User: The target is a DUF2057 domain-containing protein: MLFFIAPPSQAAQVSFSDELELLNVDGHSNNNIDSSLELSPGSHVLVVRYRDLFEGVNADDPSTWVKSQPLFLQLVIDSNQITLAPPQLDDVNAANSYLKQPYLTVTPDVGANKELILQPMTSVIANVLSAKD

The starting binder is a nanobody, numbered sequentially along its chain: EVQLVESGGGVVQPGRSLRLSCAASGFTISGYIMHWVRQAPGKGLEWIGWIMQYDVTDYNPSLKSLVTISRDDSTNTLYLQMNSLRAEDTAIYYCARQVILNFKFALGYWGKGTLVTVSS

This is the structural model for those sequences.
């Protein structure tokens, strides 16, 4: 992860792939259904949920949802546009395996891709309980 | 100014159900991640669960079958439903609002708590 702050003072456009539901931005609920939003340069804390629908092997087989619990990520904005997406997952088994150690690829408009680790609440709860104002 | 006031605690018999309330003022609860946390006598804090927009919830796995978190946006009130209460559920119950502090999640606003005593 690069820690550069983008030279422009303008907000960056952050886009999310269809598998991602953006639930929270910097502690505030996100009620927009759009797949993108603007974030200022610097560090942000987001909460997302992965969900995707996998078709059955045969035409008559039912489709299967794979859904995650809410997942936390820390995102540093240092580009004008970025896209967040999980890796391509071909079936339910791949998706379930992915969700054991979930991550997102951050694709900027300029520069190299980065990976961000996603964390469930159970991974961070001790810090949440110990940090009192 | 942000305030959270829990209510609904008291003495209850084992096996009964109880609903706690958390009245919020100074902010709209649907705009934030809200938590329930409890502290049994002589024990540390135990996280119960959280709720965010669209009634998305998550719970401590050890309590998941016994509790339900909900809210009523029209009254700006958070609820904790507890079922099949046992003596080990005796605790002070707090509601809390999540904040970002130093780029990390924290529980920055707490109520004073409401005591639940489960006793024969």
């Amino acid at each position: 992860m690069l820690f550069f702050i983008a030279p422009p003072s303008q907000a960056a456009q952050v886009s999310f792939s269809d598998e991602l539901e953006l639930l929270n931005v910097d502690g505030h609920s996100n009620n927009n259904i759009d797949s993108s939003l603007e974030l200022s340069p610097g560090s942000h804390v987001l909460v997302v949920r992965y969900r995707d629908l996998f078709e059955g092997v045969n035409a008559d087989d039912p489709s299967t949802w794979v859904k995650s619990q809410p997942l936390f990520l820390q995102l540093v904005i240092d580009s004008n546009q970025i896209t967040l997406a999980p890796p391509q997952l071909d079936d339910v088994n791949a998706a379930n395996s992915y969700l054991k150690q979930p991550y997102l690829t951050v694709t900027p408009d300029v520069g190299a891709n980065k990976e961000l680790i996603l964390q469930p609440m159970t991974s961070v709860i001790a810090n949440v309980l110990s940090a009192k104002d | 100014e942000v305030q959270l006031v829990e209510s609904g605690g008291g003495v209850v018999q084992p096996g009964r159900s109880l609903r706690l309330s958390c009245a919020a003022s100074g902010f709209t609860i649907s705009g934030y991640i809200m938590h329930w946390v409890r502290q049994a006598p002589g024990k540390g804090l135990e996280w119960i669960g959280w709720i965010m927009q669209y009634d998305v919830t998550d719970y401590n796995p050890s309590l998941k079958s016994l509790v339900t978190i909900s809210r009523d946006d029209s009254t700006n009130t958070l609820y904790l439903q507890m079922n099949s209460l046992r003596a080990e559920d005796t605790a002070i119950y707090y509601c809390a609002r999540q904040v970002i502090l130093n780029f990390k999640f924290a529980l920055g606003y707490w109520g004073k708590g409401t005591l639940v005593t489960v006793s024969s």

Expert: All structures and binding effects described here come from computation, not measurement.

User: What happens with arginine in place of Ala106, in the binder's CDR3?

Expert: Predicted binding is essentially unchanged, so the starting design remains the baseline. Alanine only grazes the target's Val128 and Ala131, and arginine grazes just Ala131. The binder's neighboring Phe105 trades target Val45 for Val124 and Val128, but the long, charged side chain seems to find no partner of its own.

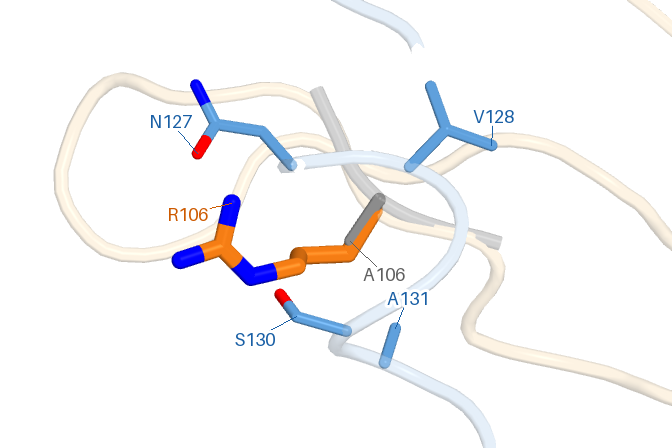
Arginine (orange) in place of Ala106 (gray), with target residues in blue, including Val128 and Ala131. Only one of the repeated predictions is pictured each time, with dashes for its possible hydrogen bonds; only those that persist from model to model count as bonds in the text.

User: And asparagine in place of Leu107, next along the loop?

Expert: That variant ranks lower, and leucine stays. Leu107 rests against Val128 in a target helix, a natural pairing of nonpolar side chains. The variant cannot be placed reliably on the target, so its contacts are unknown, but a polar amide probably suits that surface less well.

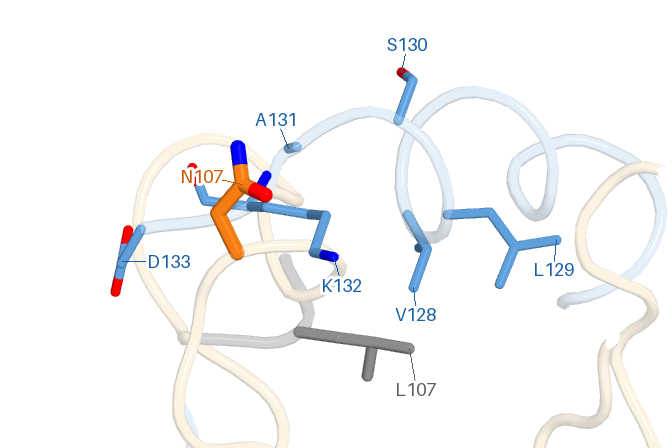
Asparagine in place of Leu107, overlaid on the baseline's pose, with target Val128, Leu129 and Lys132.

User: What about valine in place of Ile100, also in CDR3?

Expert: Predicted binding is greatly improved, and this variant becomes the baseline. Isoleucine lies against the target's Asp26, Gly27 and Val45. Valine, a carbon smaller, keeps Asp26 and Val45 but lets go of Gly27, while the binder's Trp110 loses target Lys132. The smaller branched side chain may fit more easily beside the target loop, though the contacts alone do not explain so large a gain.

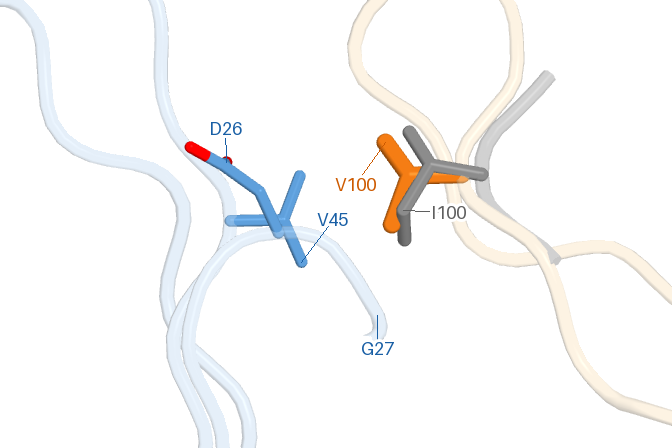
Valine in place of Ile100, with target Asp26, Gly27 and Val45.

User: How does asparagine in place of Tyr32 fare, in CDR1?

Expert: It ranks far lower and is not kept. The binder's Tyr32 leans on target His28, and its backbone hydrogen-bonds to target Ser29. No dependable arrangement of the complex emerges with asparagine. A small polar group is likely a poor substitute for a broad ring against histidine.

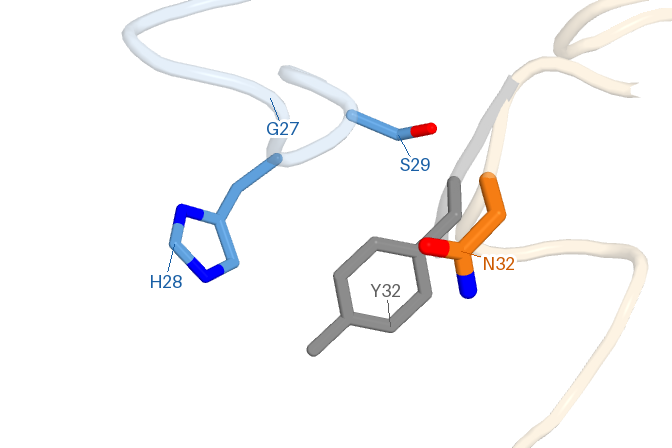
Asparagine in place of Tyr32, with target Gly27, His28 and Ser29.

User: What does leucine in place of Ile33 do in the same loop?

Expert: It sharply reduces predicted binding, so isoleucine stays. Ile33 touches the target's Asn24 and Met121, whereas leucine reaches only Asn24. The binder's Gln53 also loses its hydrogen bond to target Ser29, although binder Trp47, Trp50 and Phe105 gain nonpolar contacts. Since leucine and isoleucine are the same size, the position of the branch appears to matter.

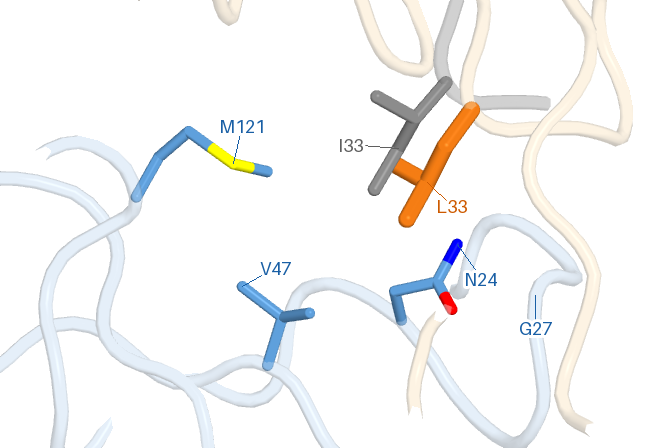
Leucine in place of Ile33, with target Asn24, Val47 and Met121.

User: And aspartate in place of Phe105, in CDR3?

Expert: This variant ranks far lower, leaving the baseline as it is. Phe105 sits against the target's Phe72 and Met121, a hydrophobic patch spanning a strand and a helix. The variant's placement is too uncertain to assign contacts, but burying a negative charge on that patch would be expected to cost a great deal.

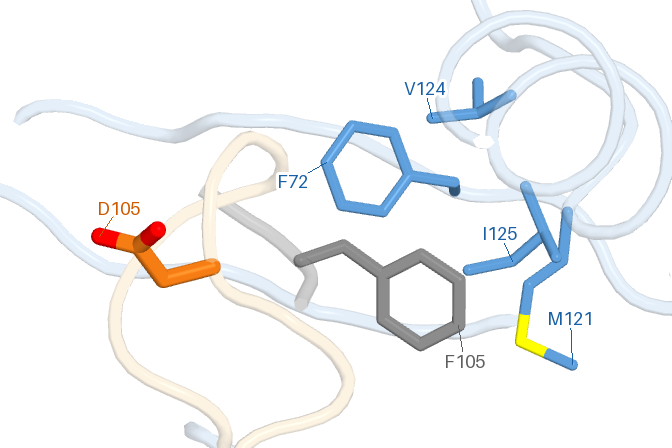
Aspartate in place of Phe105, overlaid on the baseline's pose, with target Phe72, Met121, Val124 and Ile125.

User: Back in CDR1, what about isoleucine in place of Tyr32?

Expert: Predicted binding is greatly reduced, and the edit is dropped. Where tyrosine engages the target's His28 and Ser29, isoleucine holds no lasting contact. Hydrogen bonds also disappear from binder Ser30 to target Ser29, and from binder Gln53 to the backbone of target Leu23 and Asn30. New contacts with target Met121 and Val47 apparently cannot offset the loosening along this loop.

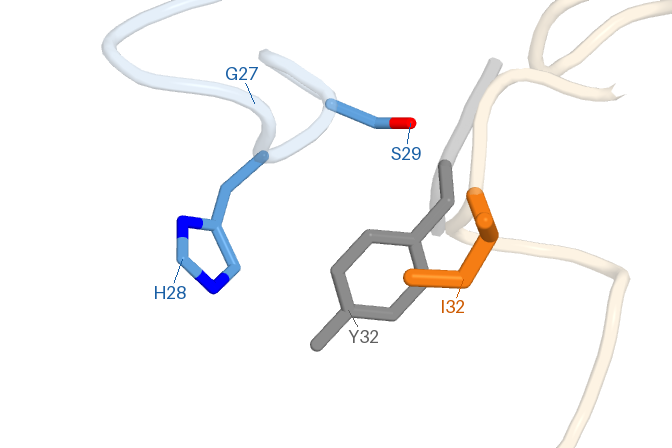
Isoleucine in place of Tyr32, with target Gly27, His28 and Ser29.

User: What is the effect of glycine in place of Phe103, in CDR3?

Expert: The variant ranks lower, so phenylalanine is retained. Glycine preserves the backbone hydrogen bond to target Gln74, but has no ring to lay against target Ser43. Despite added binder contacts with target Met121 and Phe72, the lost surface or glycine's extra flexibility may account for the drop.

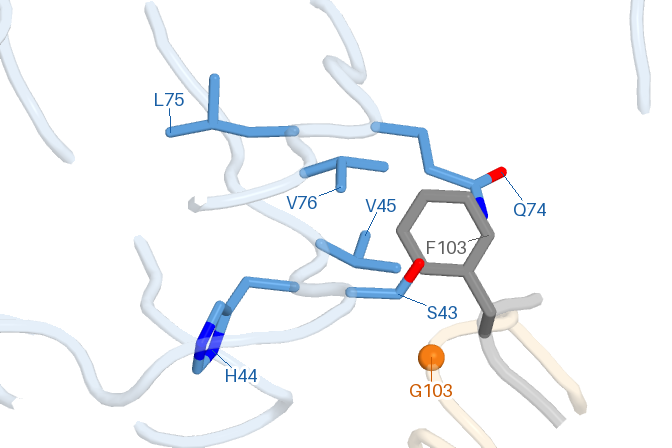
Glycine in place of Phe103, with target Ser43, Val45 and Gln74.

User: How about leucine in place of the binder's Tyr32?

Expert: It ranks far lower, and tyrosine stays. Leucine merely brushes the target's Gly27 and His28, without tyrosine's backbone hydrogen bond to Ser29. The binder's Ser30 and Gln53 lose hydrogen bonds to target Ser29 and Leu23, respectively. Together with the isoleucine result, this suggests that being hydrophobic is not enough here.

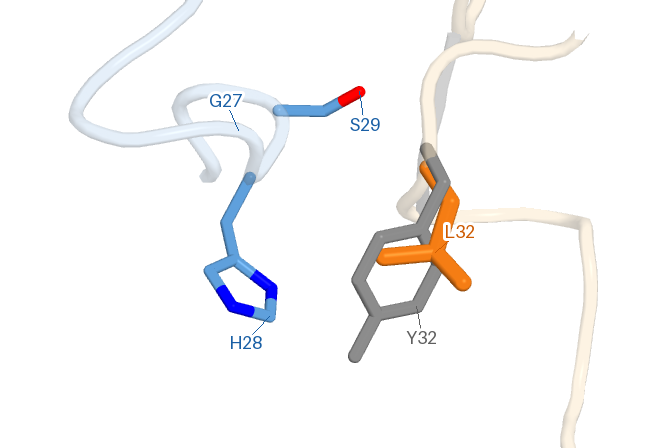
Leucine in place of Tyr32, with target Gly27, His28 and Ser29.

User: In CDR2, what happens with valine in place of Gln53?

Expert: Predicted binding is improved, and the edit joins Val100 in the baseline. Glutamine touches target Ser29 and hydrogen-bonds to it and to the backbone of target Leu23 and Asn30. Valine gives up those bonds and nestles against Leu23 and Ser29. Meanwhile, the binder's Tyr54 picks up a hydrogen bond to the Asn30 backbone, and its Met52 shifts from target Leu23 to Val47. A compact nonpolar group plausibly suits Leu23, especially with a neighbor taking over some of the polar work.

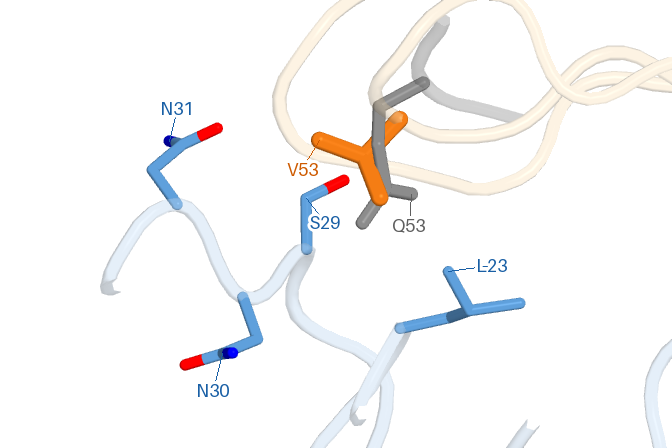
Valine in place of Gln53, with target Leu23, Ser29 and Asn30.

User: And proline in place of Val56, further along CDR2?

Expert: That edit reduces predicted binding and is not carried forward. Valine only skims the target's Leu23, Arg49 and Pro70, and proline makes no persistent contact. Nearby, binder Met52 loses target Val47, binder Val53 loses target Leu23, and binder Tyr54 loses its hydrogen bond to target Asn30. Proline's constrained backbone may pull these neighbors out of position.

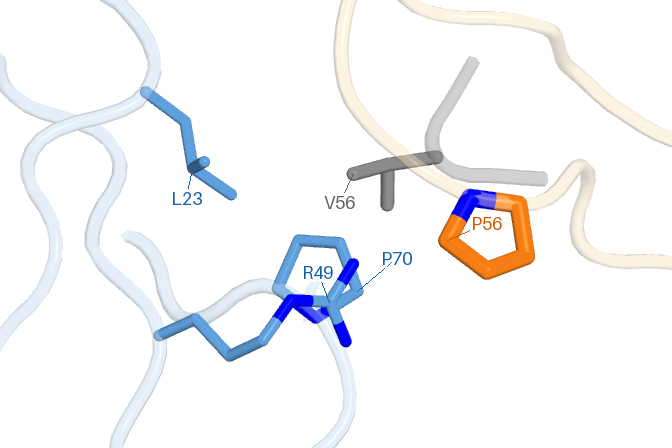
Proline in place of Val56, with target Leu23, Arg49 and Pro70.

User: What about phenylalanine in place of the binder's Tyr32?

Expert: The variant ranks about level with the baseline, which keeps tyrosine. Phenylalanine preserves both the contact with target His28 and the backbone hydrogen bond to target Ser29, though framework contacts with target Lys132 lapse. Given the results with asparagine, isoleucine and leucine, the aromatic ring appears to be what counts, and the hydroxyl looks dispensable.

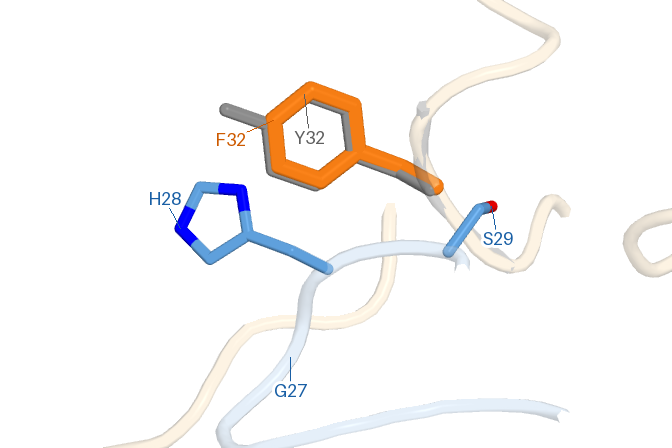
Phenylalanine in place of Tyr32, with target Gly27, His28 and Ser29.

User: How does aspartate in place of Gly31 do, in CDR1?

Expert: Predicted binding is about the same, and glycine remains. Both residues hydrogen-bond to target Ser29 through their backbone, including a bond to the target's own backbone. These interactions need no particular binder side chain, which probably explains the tolerance.

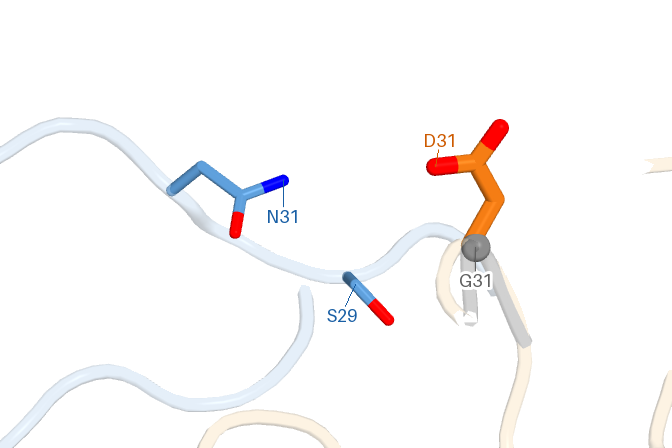
Aspartate in place of Gly31, with target Ser29 and Asn31.

User: And histidine in place of Trp50, in CDR2?

Expert: The ranking hardly moves, so the baseline stands. Tryptophan covers the target's Pro70, Met121 and Thr122, while the smaller histidine meets Phe72 and Met121. The binder's Val56 now reaches target Pro70 and its Trp47 reaches target Met121, so neighbors may make up for the smaller ring.

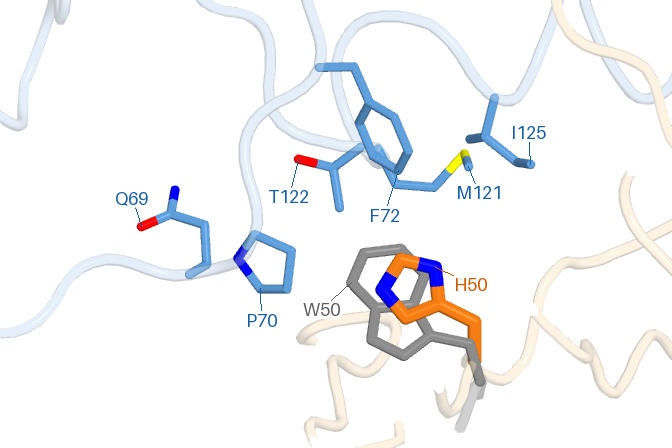
Histidine in place of Trp50, with target Pro70, Phe72, Met121 and Thr122.

User: What does aspartate in place of Ser30 do, in CDR1?

Expert: It leaves predicted binding effectively unchanged and is not adopted. Either residue makes a backbone hydrogen bond to target Ser29, and the carboxylate gains no partner. The binder's Trp110 loses target Lys132 at no evident cost. As at binder position 31, the main chain seems to do the work.

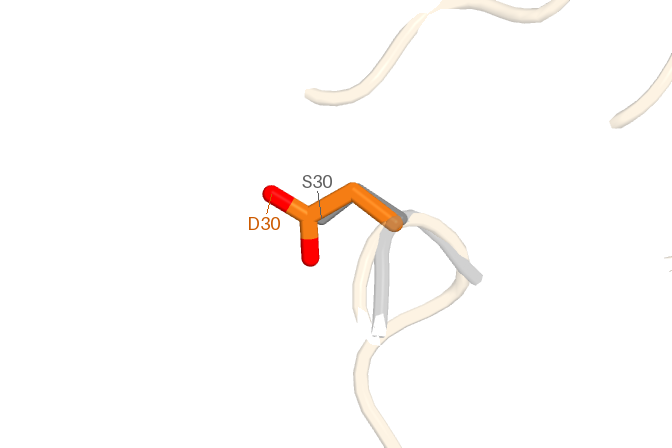
Aspartate in place of Ser30, with no target residue near enough to be drawn.

User: What about isoleucine in place of Phe105, in CDR3?

Expert: This variant ranks higher and becomes the baseline. Before the edit, phenylalanine contacts the target's Val45, Val47, Phe72 and Met121. Isoleucine keeps Phe72 and Met121 but exchanges the strand valines for Val124 on the helix, and the binder's Leu45 moves from target Lys132 to Leu129. Taken with the aspartate result, this suggests that the site needs a hydrophobic group, and that a branched one fits better than a flat ring.

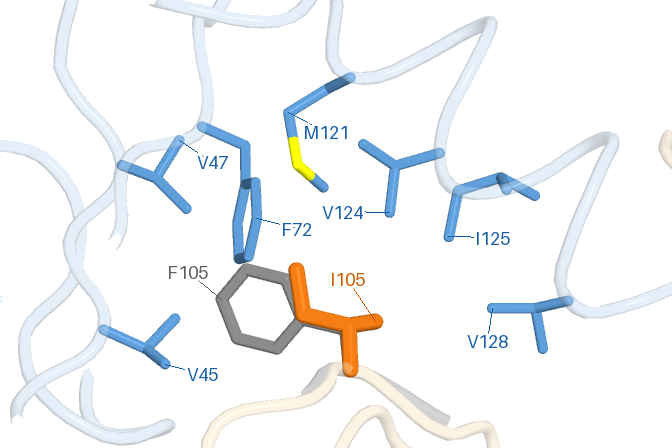
Isoleucine in place of Phe105, with target Val45, Val47, Phe72, Met121 and Val124.

User: How does methionine in place of Tyr54 fare, in CDR2?

Expert: Predicted binding is reduced, so tyrosine is kept. Tyr54 lies against target Leu23 and hydrogen-bonds to the backbone of target Asn30. Methionine does neither and only grazes target Glu21, while contacts along the target helix rearrange. The likely reason is that a flexible thioether offers neither tyrosine's ring nor its hydrogen-bond donor.

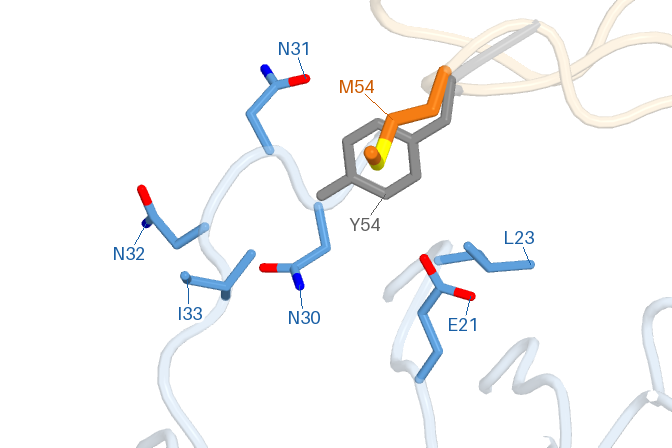
Methionine in place of Tyr54, with target Glu21, Leu23 and Asn30.

User: And isoleucine in place of Trp50, in the same loop?

Expert: It ranks about the same, and tryptophan stays. In this baseline, Trp50 spans the target's Pro70, Met121, Thr122 and Ile125, of which isoleucine retains only Met121. Some neighboring contacts go too, but the binder's Ile33 gains target Phe72, and its His35 and Trp47 gain target Met121. As with histidine, surrounding residues appear to compensate.

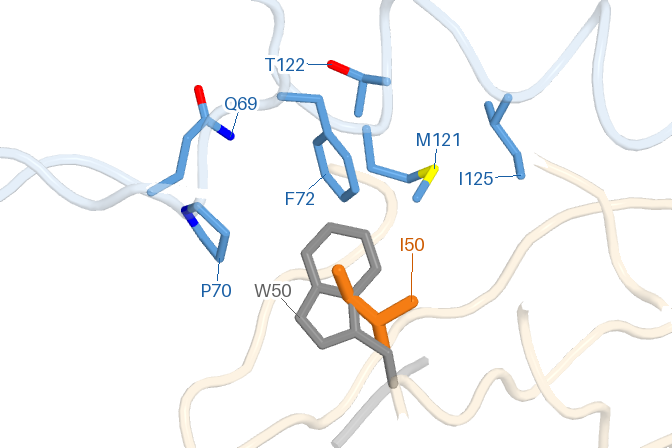
Isoleucine in place of Trp50, with target Pro70, Met121, Thr122 and Ile125.

User: Which design ranks highest overall?

Expert: The one with valine in place of Gln53, valine in place of Ile100 and isoleucine in place of Phe105. It ranks far higher than the start, and its interface is predicted with confidence.

Its sequence is: EVQLVESGGGVVQPGRSLRLSCAASGFTISGYIMHWVRQAPGKGLEWIGWIMVYDVTDYNPSLKSLVTISRDDSTNTLYLQMNSLRAEDTAIYYCARQVVLNFKIALGYWGKGTLVTVSS

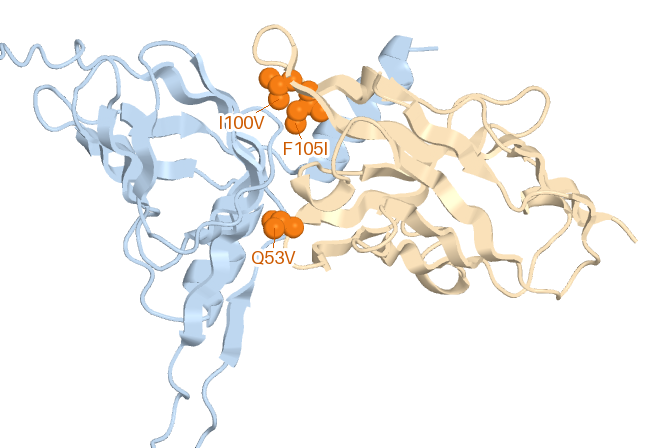
The whole final complex, with the target in pale blue, the binder in pale orange and the side chains that differ from the start as orange spheres.

User: What does this target want from a binder?

Expert: The predictions favor a binder that holds both the target loop around His28 and Ser29 and the hydrophobic surface around Phe72 and the Met121 helix. On the loop side, they favor an aromatic ring at binder position 32, isoleucine at 33, compact valines at 53 and 100, and tyrosine at 54 to reach target Leu23 and Asn30. On the hydrophobic side, they favor isoleucine at binder position 105 and leucine at 107, with phenylalanine at 103 against the target's strands. The binder's framework residues Val37, Leu45, Trp47 and Trp110 also line the helix, though no variant tests them.

Binder positions 30, 31, 50 and 106 tolerate the replacements tried, without gain. The predictions disfavor nonaromatic residues at 32, leucine at 33, methionine at 54, proline at 56 and glycine at 103, as well as a negative charge at 105 or a polar amide at 107, where the binder meets the target's nonpolar surface.